# A minibinder against a YqcC-like domain

Our starting design is a 76-residue minibinder with four helices and a tail, set against a YqcC-like domain-containing protein from Moritella.

Starting design: SEEEEEVEELLEEIFENSGLSEEEKERLKKSVKEFRKYFSDRLAKFYLEKFANGEIDFEELLFNLQGKYEGPPENQ

Target: MTIYLQVQQLLVAIEAELKNTSLWNSVTPSAEALASTTPFCIDTMPFTDWLQFIFLVKMRQLVVMQMPLPHKMAIQPMAEEAFKSLTVDTGELLSLILSFDQLLNTNS

Folding the sequences together gives this model.
Amino acid sequence: MTIYLQVQQLLVAIEAELKNTSLWNSVTPSAEALASTTPFCIDTMPFTDWLQFIFLVKMRQLVVMQMPLPHKMAIQPMAEEAFKSLTVDTGELLSLILSFDQLLNTNS
Amino acid sequence: SEEEEEVEELLEEIFENSGLSEEEKERLKKSVKEFRKYFSDRLAKFYLEKFANGEIDFEELLFNLQGKYEGPPENQ
Repeated sequence: MTIYLQVQQLLVAIEAELKNTSLWNSVTPSAEALASTTPFCIDTMPFTDWLQFIFLVKMRQLVVMQMPLPHKMAIQPMAEEAFKSLTVDTGELLSLILSFDQLLNTNS
Repeated sequence: SEEEEEVEELLEEIFENSGLSEEEKERLKKSVKEFRKYFSDRLAKFYLEKFANGEIDFEELLFNLQGKYEGPPENQ
């Protein structure tokens, strides 16, 4: 299985889990919000919107175009901290994010 | 806190030992200051340690602190 296929499968799974936990947002942030220069766009959107509208979008673009993928990312610790305030069970979502980090840290 | 002190000590160690240019030191200082406004010192320490340990390079440190995962730059 190619690295791009493995990444694509994780992106689909993360999207599905965002929907399963009702964290998926049907309203797209404004262009101004998406252009934030603050870390993780924290001044304009919750972490889950950053994940959905910036991270997943960018990774999907790289996969579709077979562009070089980033390596040495460590998103899971950030997600774990951001999800502590949520009331839904994020265990599966965190597991998928960890798998994503591990995949790109070992297959860059 | 303990993590707060560890972040400051780790930054000093990085500035003394990592061979960063003055421009790179300024970029890192600004990036860490901005990150710490919104995120815990535990997270800041986590990313700085990965750089100090050689697990990630300088540009990788910066994009992890910013949340900008754009792929390897072609024109460095």

Every structure and binding effect here is computed, and none is measured.

The binder's second helix lies along the target's loop around Pro39, and its third meets the target helix bearing Pro77, Met78 and Glu81. Its fourth hydrogen-bonds to exposed target backbone, while its tail reaches the target's Trp50, Phe55 and Lys58. Each variant mutates the best binder so far, which we call the parent.

## The fourth helix and its neighbours

Binder Glu59 has no steady contact, while Asn64 hydrogen-bonds to the target backbone at Lys72 and Ala74. Would E59S/N64H be worth keeping?

Yes, predicted binding improves, and this becomes the parent. His64 keeps the bond to target Ala74 and rests against it and Met73, while binder Phe63 gains target Trp50 and Phe55. A ring offering both packing and hydrogen bonding may suit this loop, though neither mutation is tested alone.

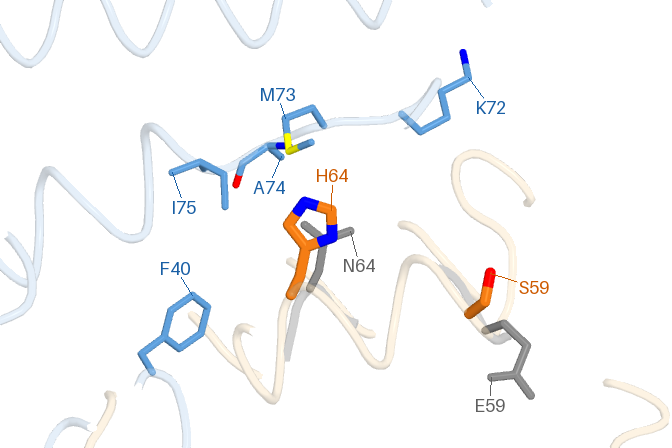
N64H and E59S near target Met73 and Ala74, with old side chains gray, new ones orange and target residues blue. Throughout, dashed lines are the polar contacts of just the one model drawn; the text follows the consensus of the predictions, so the two can differ.

Binder Glu34 touches target Pro39, and binder Ser40, Glu60 and Gly67 hydrogen-bond to target Glu81, His71 and Trp50, respectively. How would affinity compare after E34R/S40Q/E60Y/G67R?

It is predicted to be far lower, with no reliable pose. Arginine may not fit where glycine approaches the target, but any of these mutations could contribute.

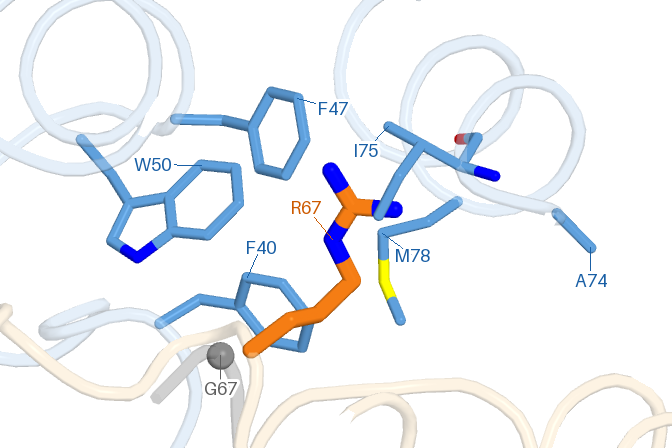
G67R laid onto the parent's pose, near target Phe40, Trp50 and Ile75.

Binder Leu43 sits against target Pro77, Met78 and Glu81, Glu60 bonds to target His71, and binder Glu55 and Leu65 only graze the surface. Is L43F/E55L/E60Q/L65G a stronger or weaker candidate?

Much weaker, the prediction says, and its placement is uncertain. Glycine might loosen the fourth helix, or phenylalanine might crowd leucine's site.

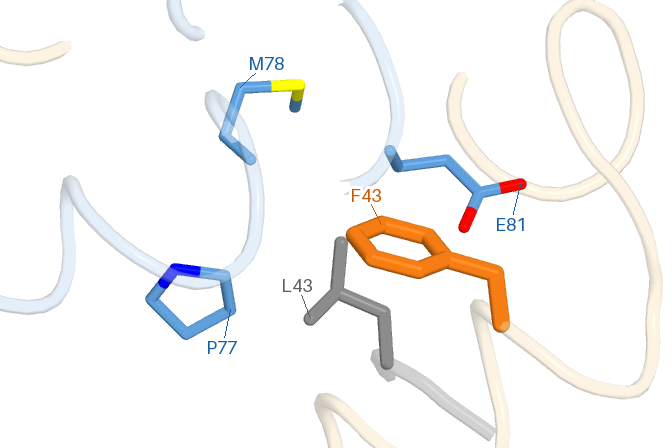
L43F beside target Pro77, Met78 and Glu81.

Binder Glu23 has no steady partner, and Ile56 leans on target Lys72. What does E23K/I56F do to the bound state?

The modelled complex is greatly destabilised. Phe56 meets target Met73 and Ala74, the pose shifts, and binder Phe35 loses target Met78. The contacts do not reveal which mutation drives this.

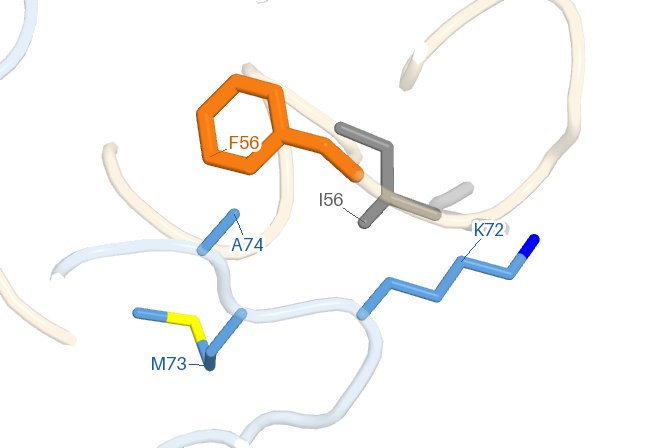
I56F near target Lys72, Met73 and Ala74, with the parent laid onto the new pose.

## The hydrophobic centre and the tail

Binder Phe39 touches target Phe40 and Met78, and Phe63 covers target Trp50, Phe55, Met73 and Ile75. Binder Leu65 makes glancing contact, while Tyr69 meets target Lys58, Met59, Leu62 and Pro70. Should we adopt F39L/F63Y/L65V/Y69V?

No, predicted binding declines sharply, leaving no trustworthy pose. Smaller side chains and a hydroxyl in a greasy patch plausibly spoil the fit.

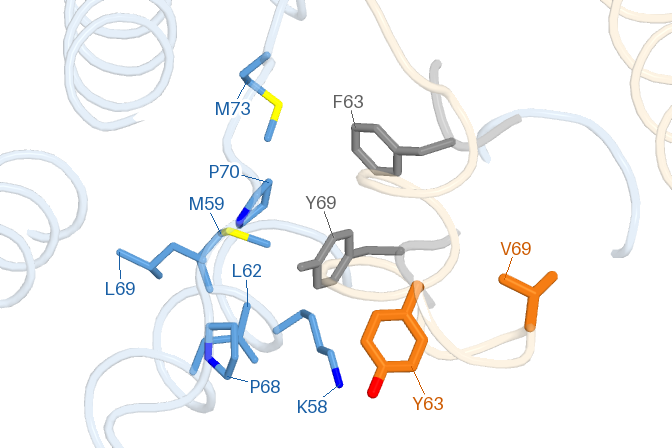
Y69V and F63Y laid onto the parent's pose, near target Lys58, Leu62 and Met73.

Beside Tyr69, binder Lys68 bonds to the backbone of target Ser36, and Pro72 touches target Pro68. Binder Glu24 has no partner. Where would E24Q/K68V/Y69W/P72D leave affinity?

Roughly unchanged in the prediction, so the parent stays. Trp69 lies against target Phe55, Lys58 and Met59, Val68 loses contact, and Asp72 just brushes target Lys58. The larger ring may offset the losses.

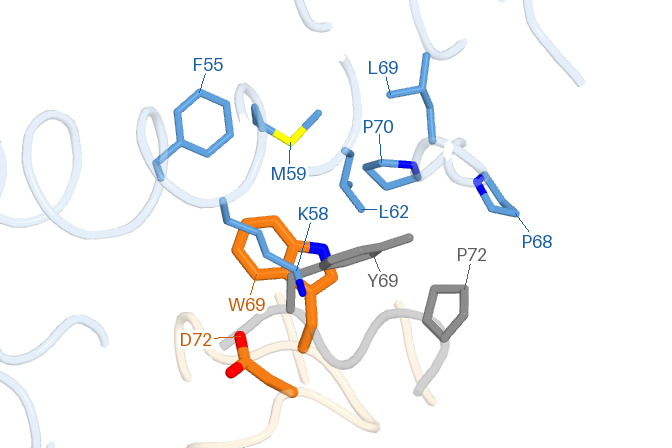
Y69W and P72D near target Phe55, Lys58 and Pro68.

Consider binder Phe39 on target Phe40 and Met78, Ile56 on target Lys72, Pro72 on target Pro68, and Gln66, whose backbone pairs with target Phe40. Would F39I/I56F/Q66T/P72E bind more strongly or more weakly?

More strongly, by prediction, and it becomes the parent. Ile39, Phe56 and Thr66 keep those partners, while Glu72 forms a salt bridge with target Lys58. Binder Glu60 gains a bond to target Lys72's backbone, though Ser40 loses its bonds to target Glu81. The charge pair may help, but it is not isolated. Notice that I56F has now fared differently in different company.

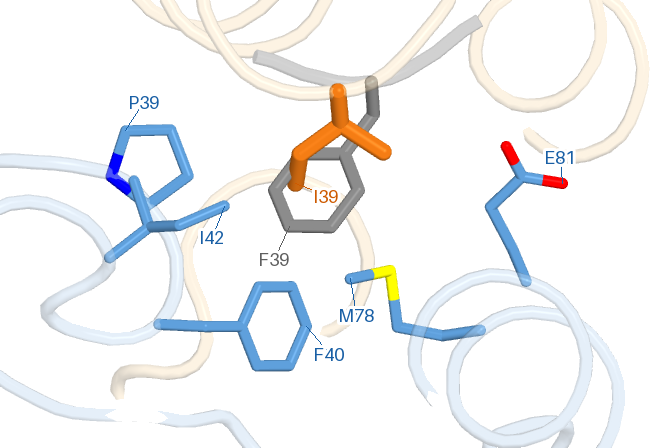
F39I beside target Phe40 and Met78.

Binder Glu60 holds that backbone bond, and Tyr69 now touches target Lys58 and Leu62. How does E60W/Y69L affect the complex?

It is predicted to be destabilised. Trp60 rests on target Pro70 and Met73, and Leu69 keeps only target Lys58. The new packing apparently cannot repay a lost hydrogen bond and ring.

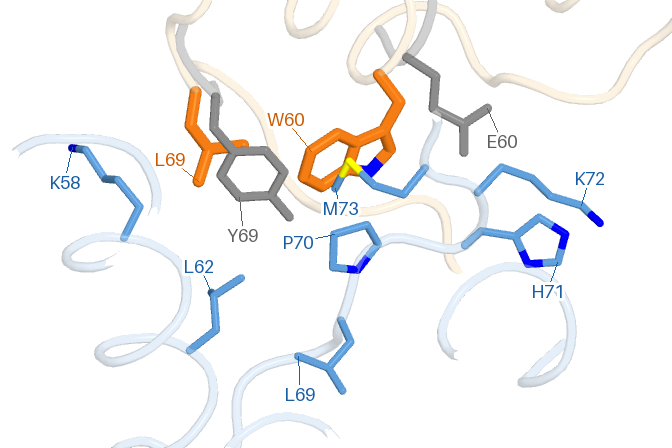
E60W and Y69L near target Lys58, Pro70 and Lys72.

Binder Phe35 touches target Met78, both Tyr47 and His64 bond to target Ala74's backbone, and Tyr69 lies on target Lys58 and Leu62. Is F35W/Y47L/H64I/Y69D worth taking?

No, computed binding falls steeply, and no dependable pose emerges. Leucine and isoleucine cannot supply those side-chain hydrogen bonds, which may be part of the cost.

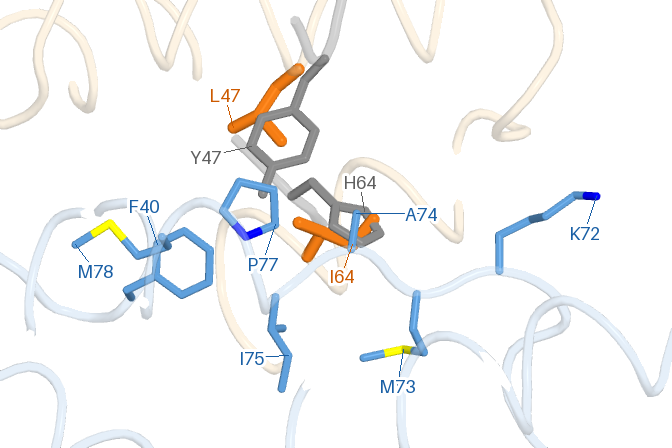
H64I and Y47L around target Met73 and Ala74.

## The target's loops and the Met78 helix

Binder Tyr38 spans target Thr38, Pro39 and Ile42, while Leu43 meets target Pro77, Met78 and Glu81. Imagine Y38Q/L43Y: how does affinity compare?

It is predicted to be much lower. Gln38 loses target Thr38, while Tyr43 keeps leucine's partners. Such modest contact changes hardly explain the drop, though a poorer shape match might.

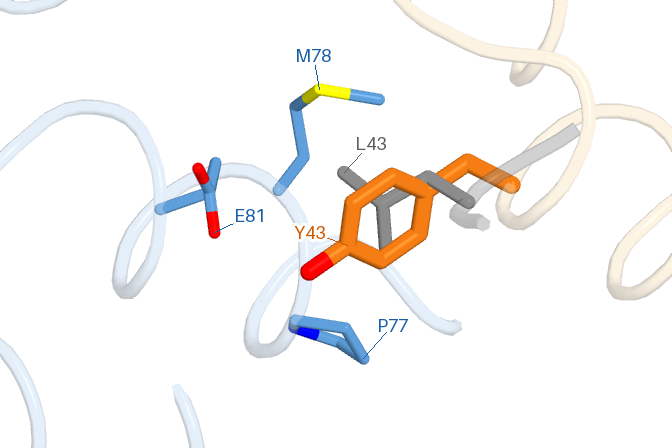
L43Y against target Pro77, Met78 and Glu81.

Binder Tyr38 covers the target's Pro39 loop, binder Glu60 and His64 bond to target backbone, and binder Pro73 is free. Would Y38G/E60I/H64N/P73K be stronger or weaker?

Far weaker, as modelled. The pose shifts, Gly38 scarcely reaches target Ile42, Ile60 meets target Pro70, and Asn64 leaves target Ala74. Loosening the hold on both loops probably lets the binder slide.

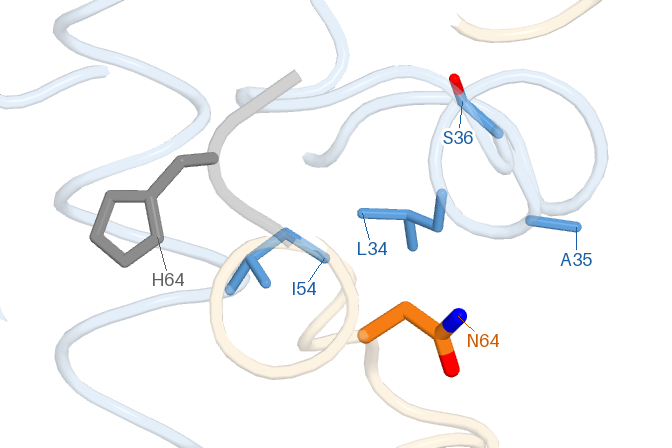
H64N near target Leu34, Ser36 and Ile54, with the parent laid onto the new pose.

Binder Lys68 touches target Thr37 and bonds to the adjacent Thr38 backbone, Glu72 pairs with target Lys58, and binder Phe15 and Glu74 have no steady target contact. What is the impact of F15L/K68V/E72D/E74D?

The computed complex is strongly destabilised. None of the new residues holds the target, and binder Ile39, Glu60 and Phe63 lose contacts too. Phe15 might support the binder's own fold.

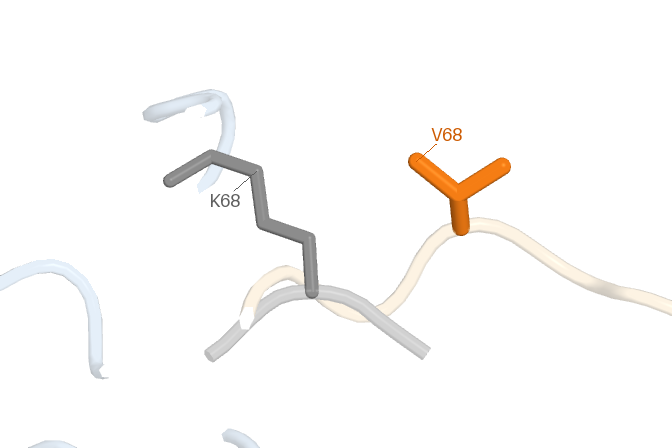
K68V with the parent laid onto the new pose and no target residue close enough to draw.

Binder Leu43 adjoins target Pro77, Met78 and Glu81, and Glu60 bonds to target Lys72. Would we keep L43R/E60F?

No, predicted binding declines greatly. Arg43 does form a salt bridge with target Glu81, and Phe60 lies along target Pro70 to Lys72. But the backbone bond goes, binder Ile39 loses target Phe40, and Phe63 loses target Trp50. The charge pair seems poor compensation.

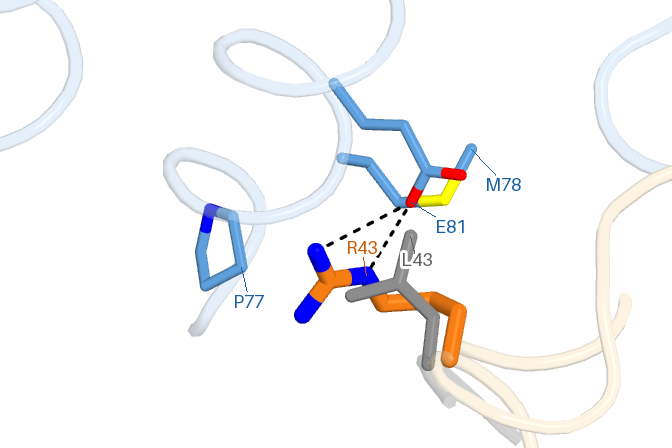
L43R beside target Pro77, Met78 and Glu81.

Binder Phe63 covers the target's Trp50 patch, while binder Phe56, His64 and Thr66 engage target Lys72, Ala74 and Phe40, respectively. What happens to affinity with F56Y/F63V/H64L/T66M?

Expected affinity is far lower. In a shifted pose, Val63 has no steady contact and the other new residues only skim the target. Losing central packing and histidine's hydrogen bond together is a likely cause.

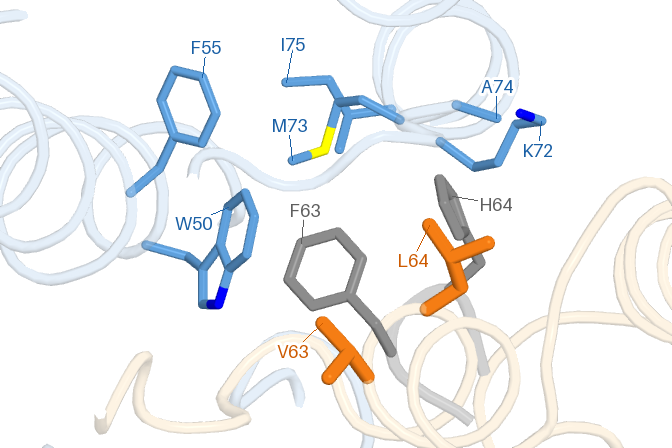
H64L and F63V near target Trp50, Phe55 and Ala74.

Binder Phe35 meets target Met78, Lys50 meets target Ala74, Glu60 bonds to target Lys72, and Pro73 is free. Does F35V/K50Q/E60N/P73A make a stronger or weaker candidate?

A much weaker one, in the prediction. The pose shifts, Val35 meets target Pro39, Gln50 loses contact, and Asn60 only grazes target His71. The shorter side chains may fail to reach their old partners.

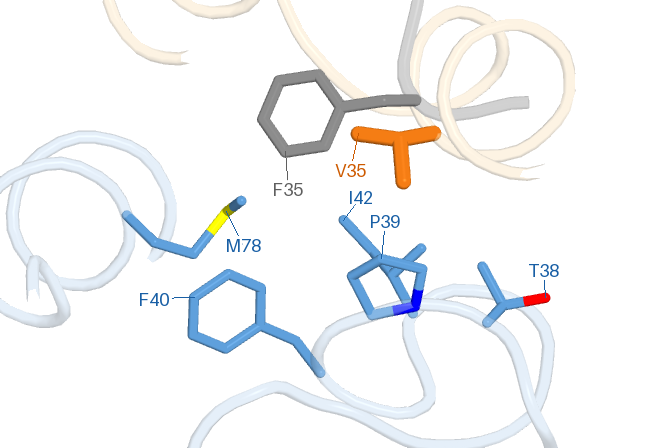
F35V near target Pro39, Phe40 and Met78.

## The surface around target Lys58

Binder Arg42 pairs with target Glu81, Phe56 touches target Lys72, Phe63 covers the target's Trp50 patch, and Tyr69 meets target Lys58 and Leu62. How does R42K/F56I/F63V/Y69F affect the bound state?

It is destabilised in the model. Lys42 loses the salt bridge, Ile56 keeps its partner, and Val63 retains almost nothing. Phe69 spreads onto target Trp50, Ile54 and Phe55, perhaps partly replacing the missing ring.

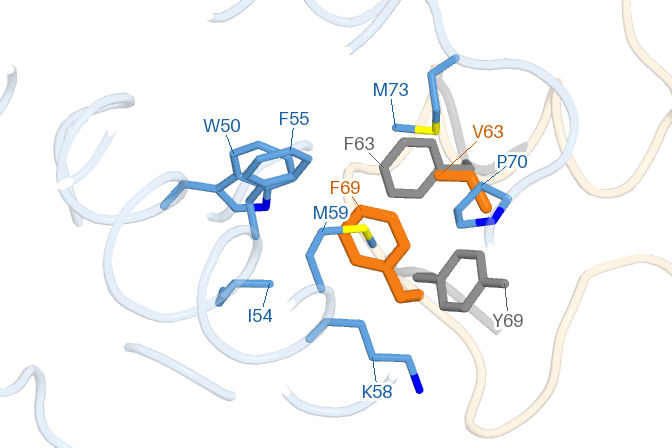
Y69F and F63V near target Trp50, Phe55 and Lys58.

Binder Tyr69 and Glu72 both engage target Lys58, while binder Arg36 and Glu74 lack steady partners. Is R36K/Y69W/E72D/E74D worth adopting?

Not especially, since predicted binding barely changes. Trp69 touches target Phe55, Lys58 and Met59, and Asp72 keeps the salt bridge. Preserving a ring and a charge appears sufficient here.

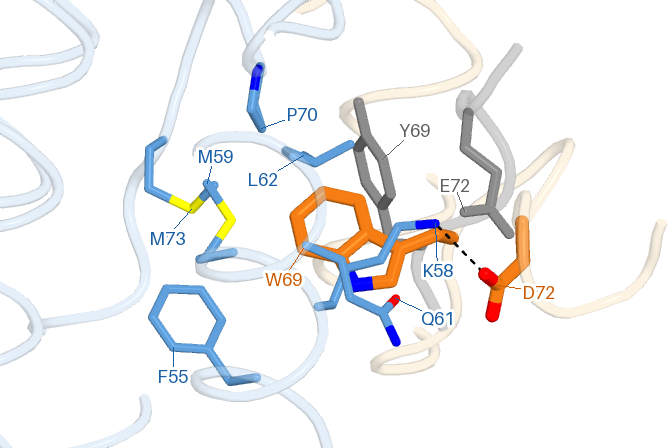
Y69W and E72D near target Phe55, Lys58 and Met59.

Neither Pro73 nor Glu74 of the binder holds the target. How would affinity compare with P73L/E74D?

Computed affinity is comparable, and the parent stays. The replacements make no steady contact either, which probably explains the indifference.

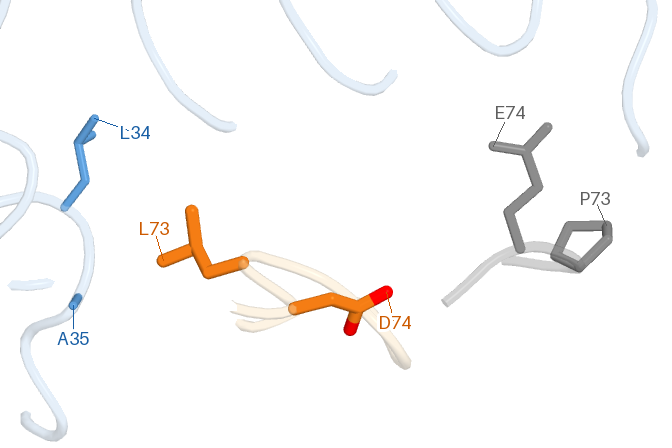
P73L and E74D with target Leu34 and Ala35, the parent laid onto the new pose.

Add changes at binder Lys68, on target Thr37 and Thr38, and Tyr69, on target Lys58 and Leu62. Is K68V/Y69W/P73L/E74D stronger or weaker?

Neither, as it is predicted to be equivalent. Val68 lets go, while Trp69 meets target Phe55, Lys58, Met59 and Pro70. With K68V, E72D and E74D all tolerated in other combinations, suspicion for their earlier large loss falls on the accompanying F15L.

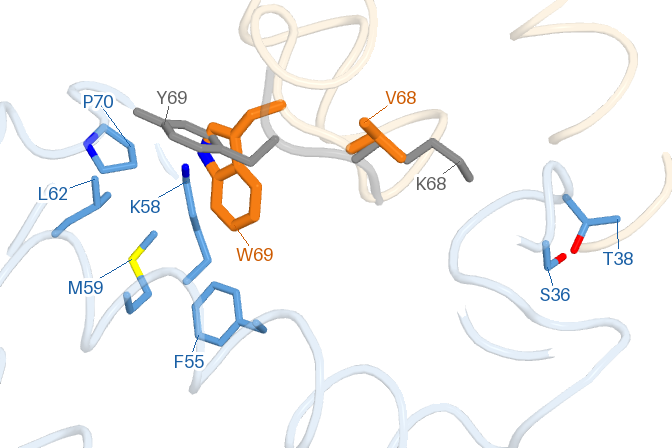
Y69W and K68V near target Thr38, Phe55 and Lys58.

## What this target wants

The best design carries E59S/N64H and F39I/I56F/Q66T/P72E, and is predicted to bind far better than the start, with a confidently modelled interface.

Final design: SEEEEEVEELLEEIFENSGLSEEEKERLKKSVKEFRKYISDRLAKFYLEKFANGEFDFSELLFHLTGKYEGEPENQ

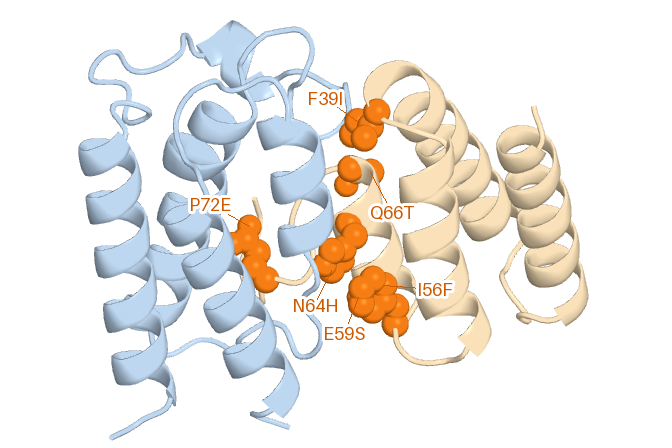
The final complex, with the target pale blue, the binder pale orange and side chains that differ from the start as orange spheres.

The predictions favor a well-fitted hydrophobic centre: binder Phe63 on target Trp50 and Phe55, Phe35 and Ile39 on target Met78, Leu43 by target Pro77, and Tyr38 over target Pro39. Around it they favor side chains that hydrogen-bond to exposed backbone, with binder Glu60 reaching target Lys72, and Tyr47 and His64 reaching target Ala74. In the tail, they accept tyrosine or tryptophan at 69 and either acid at 72 near target Lys58, while binder positions 68, 73 and 74 look permissive.

Because mutations always come in groups, these preferences remain inferences. The predictions disfavor variants that shrink the binder's rings at 35, 38, 63 or 69, enlarge Leu43, replace Gly67 with something bulky, or trade the hydrogen bonds at 47, 60 and 64 for hydrophobic bulk.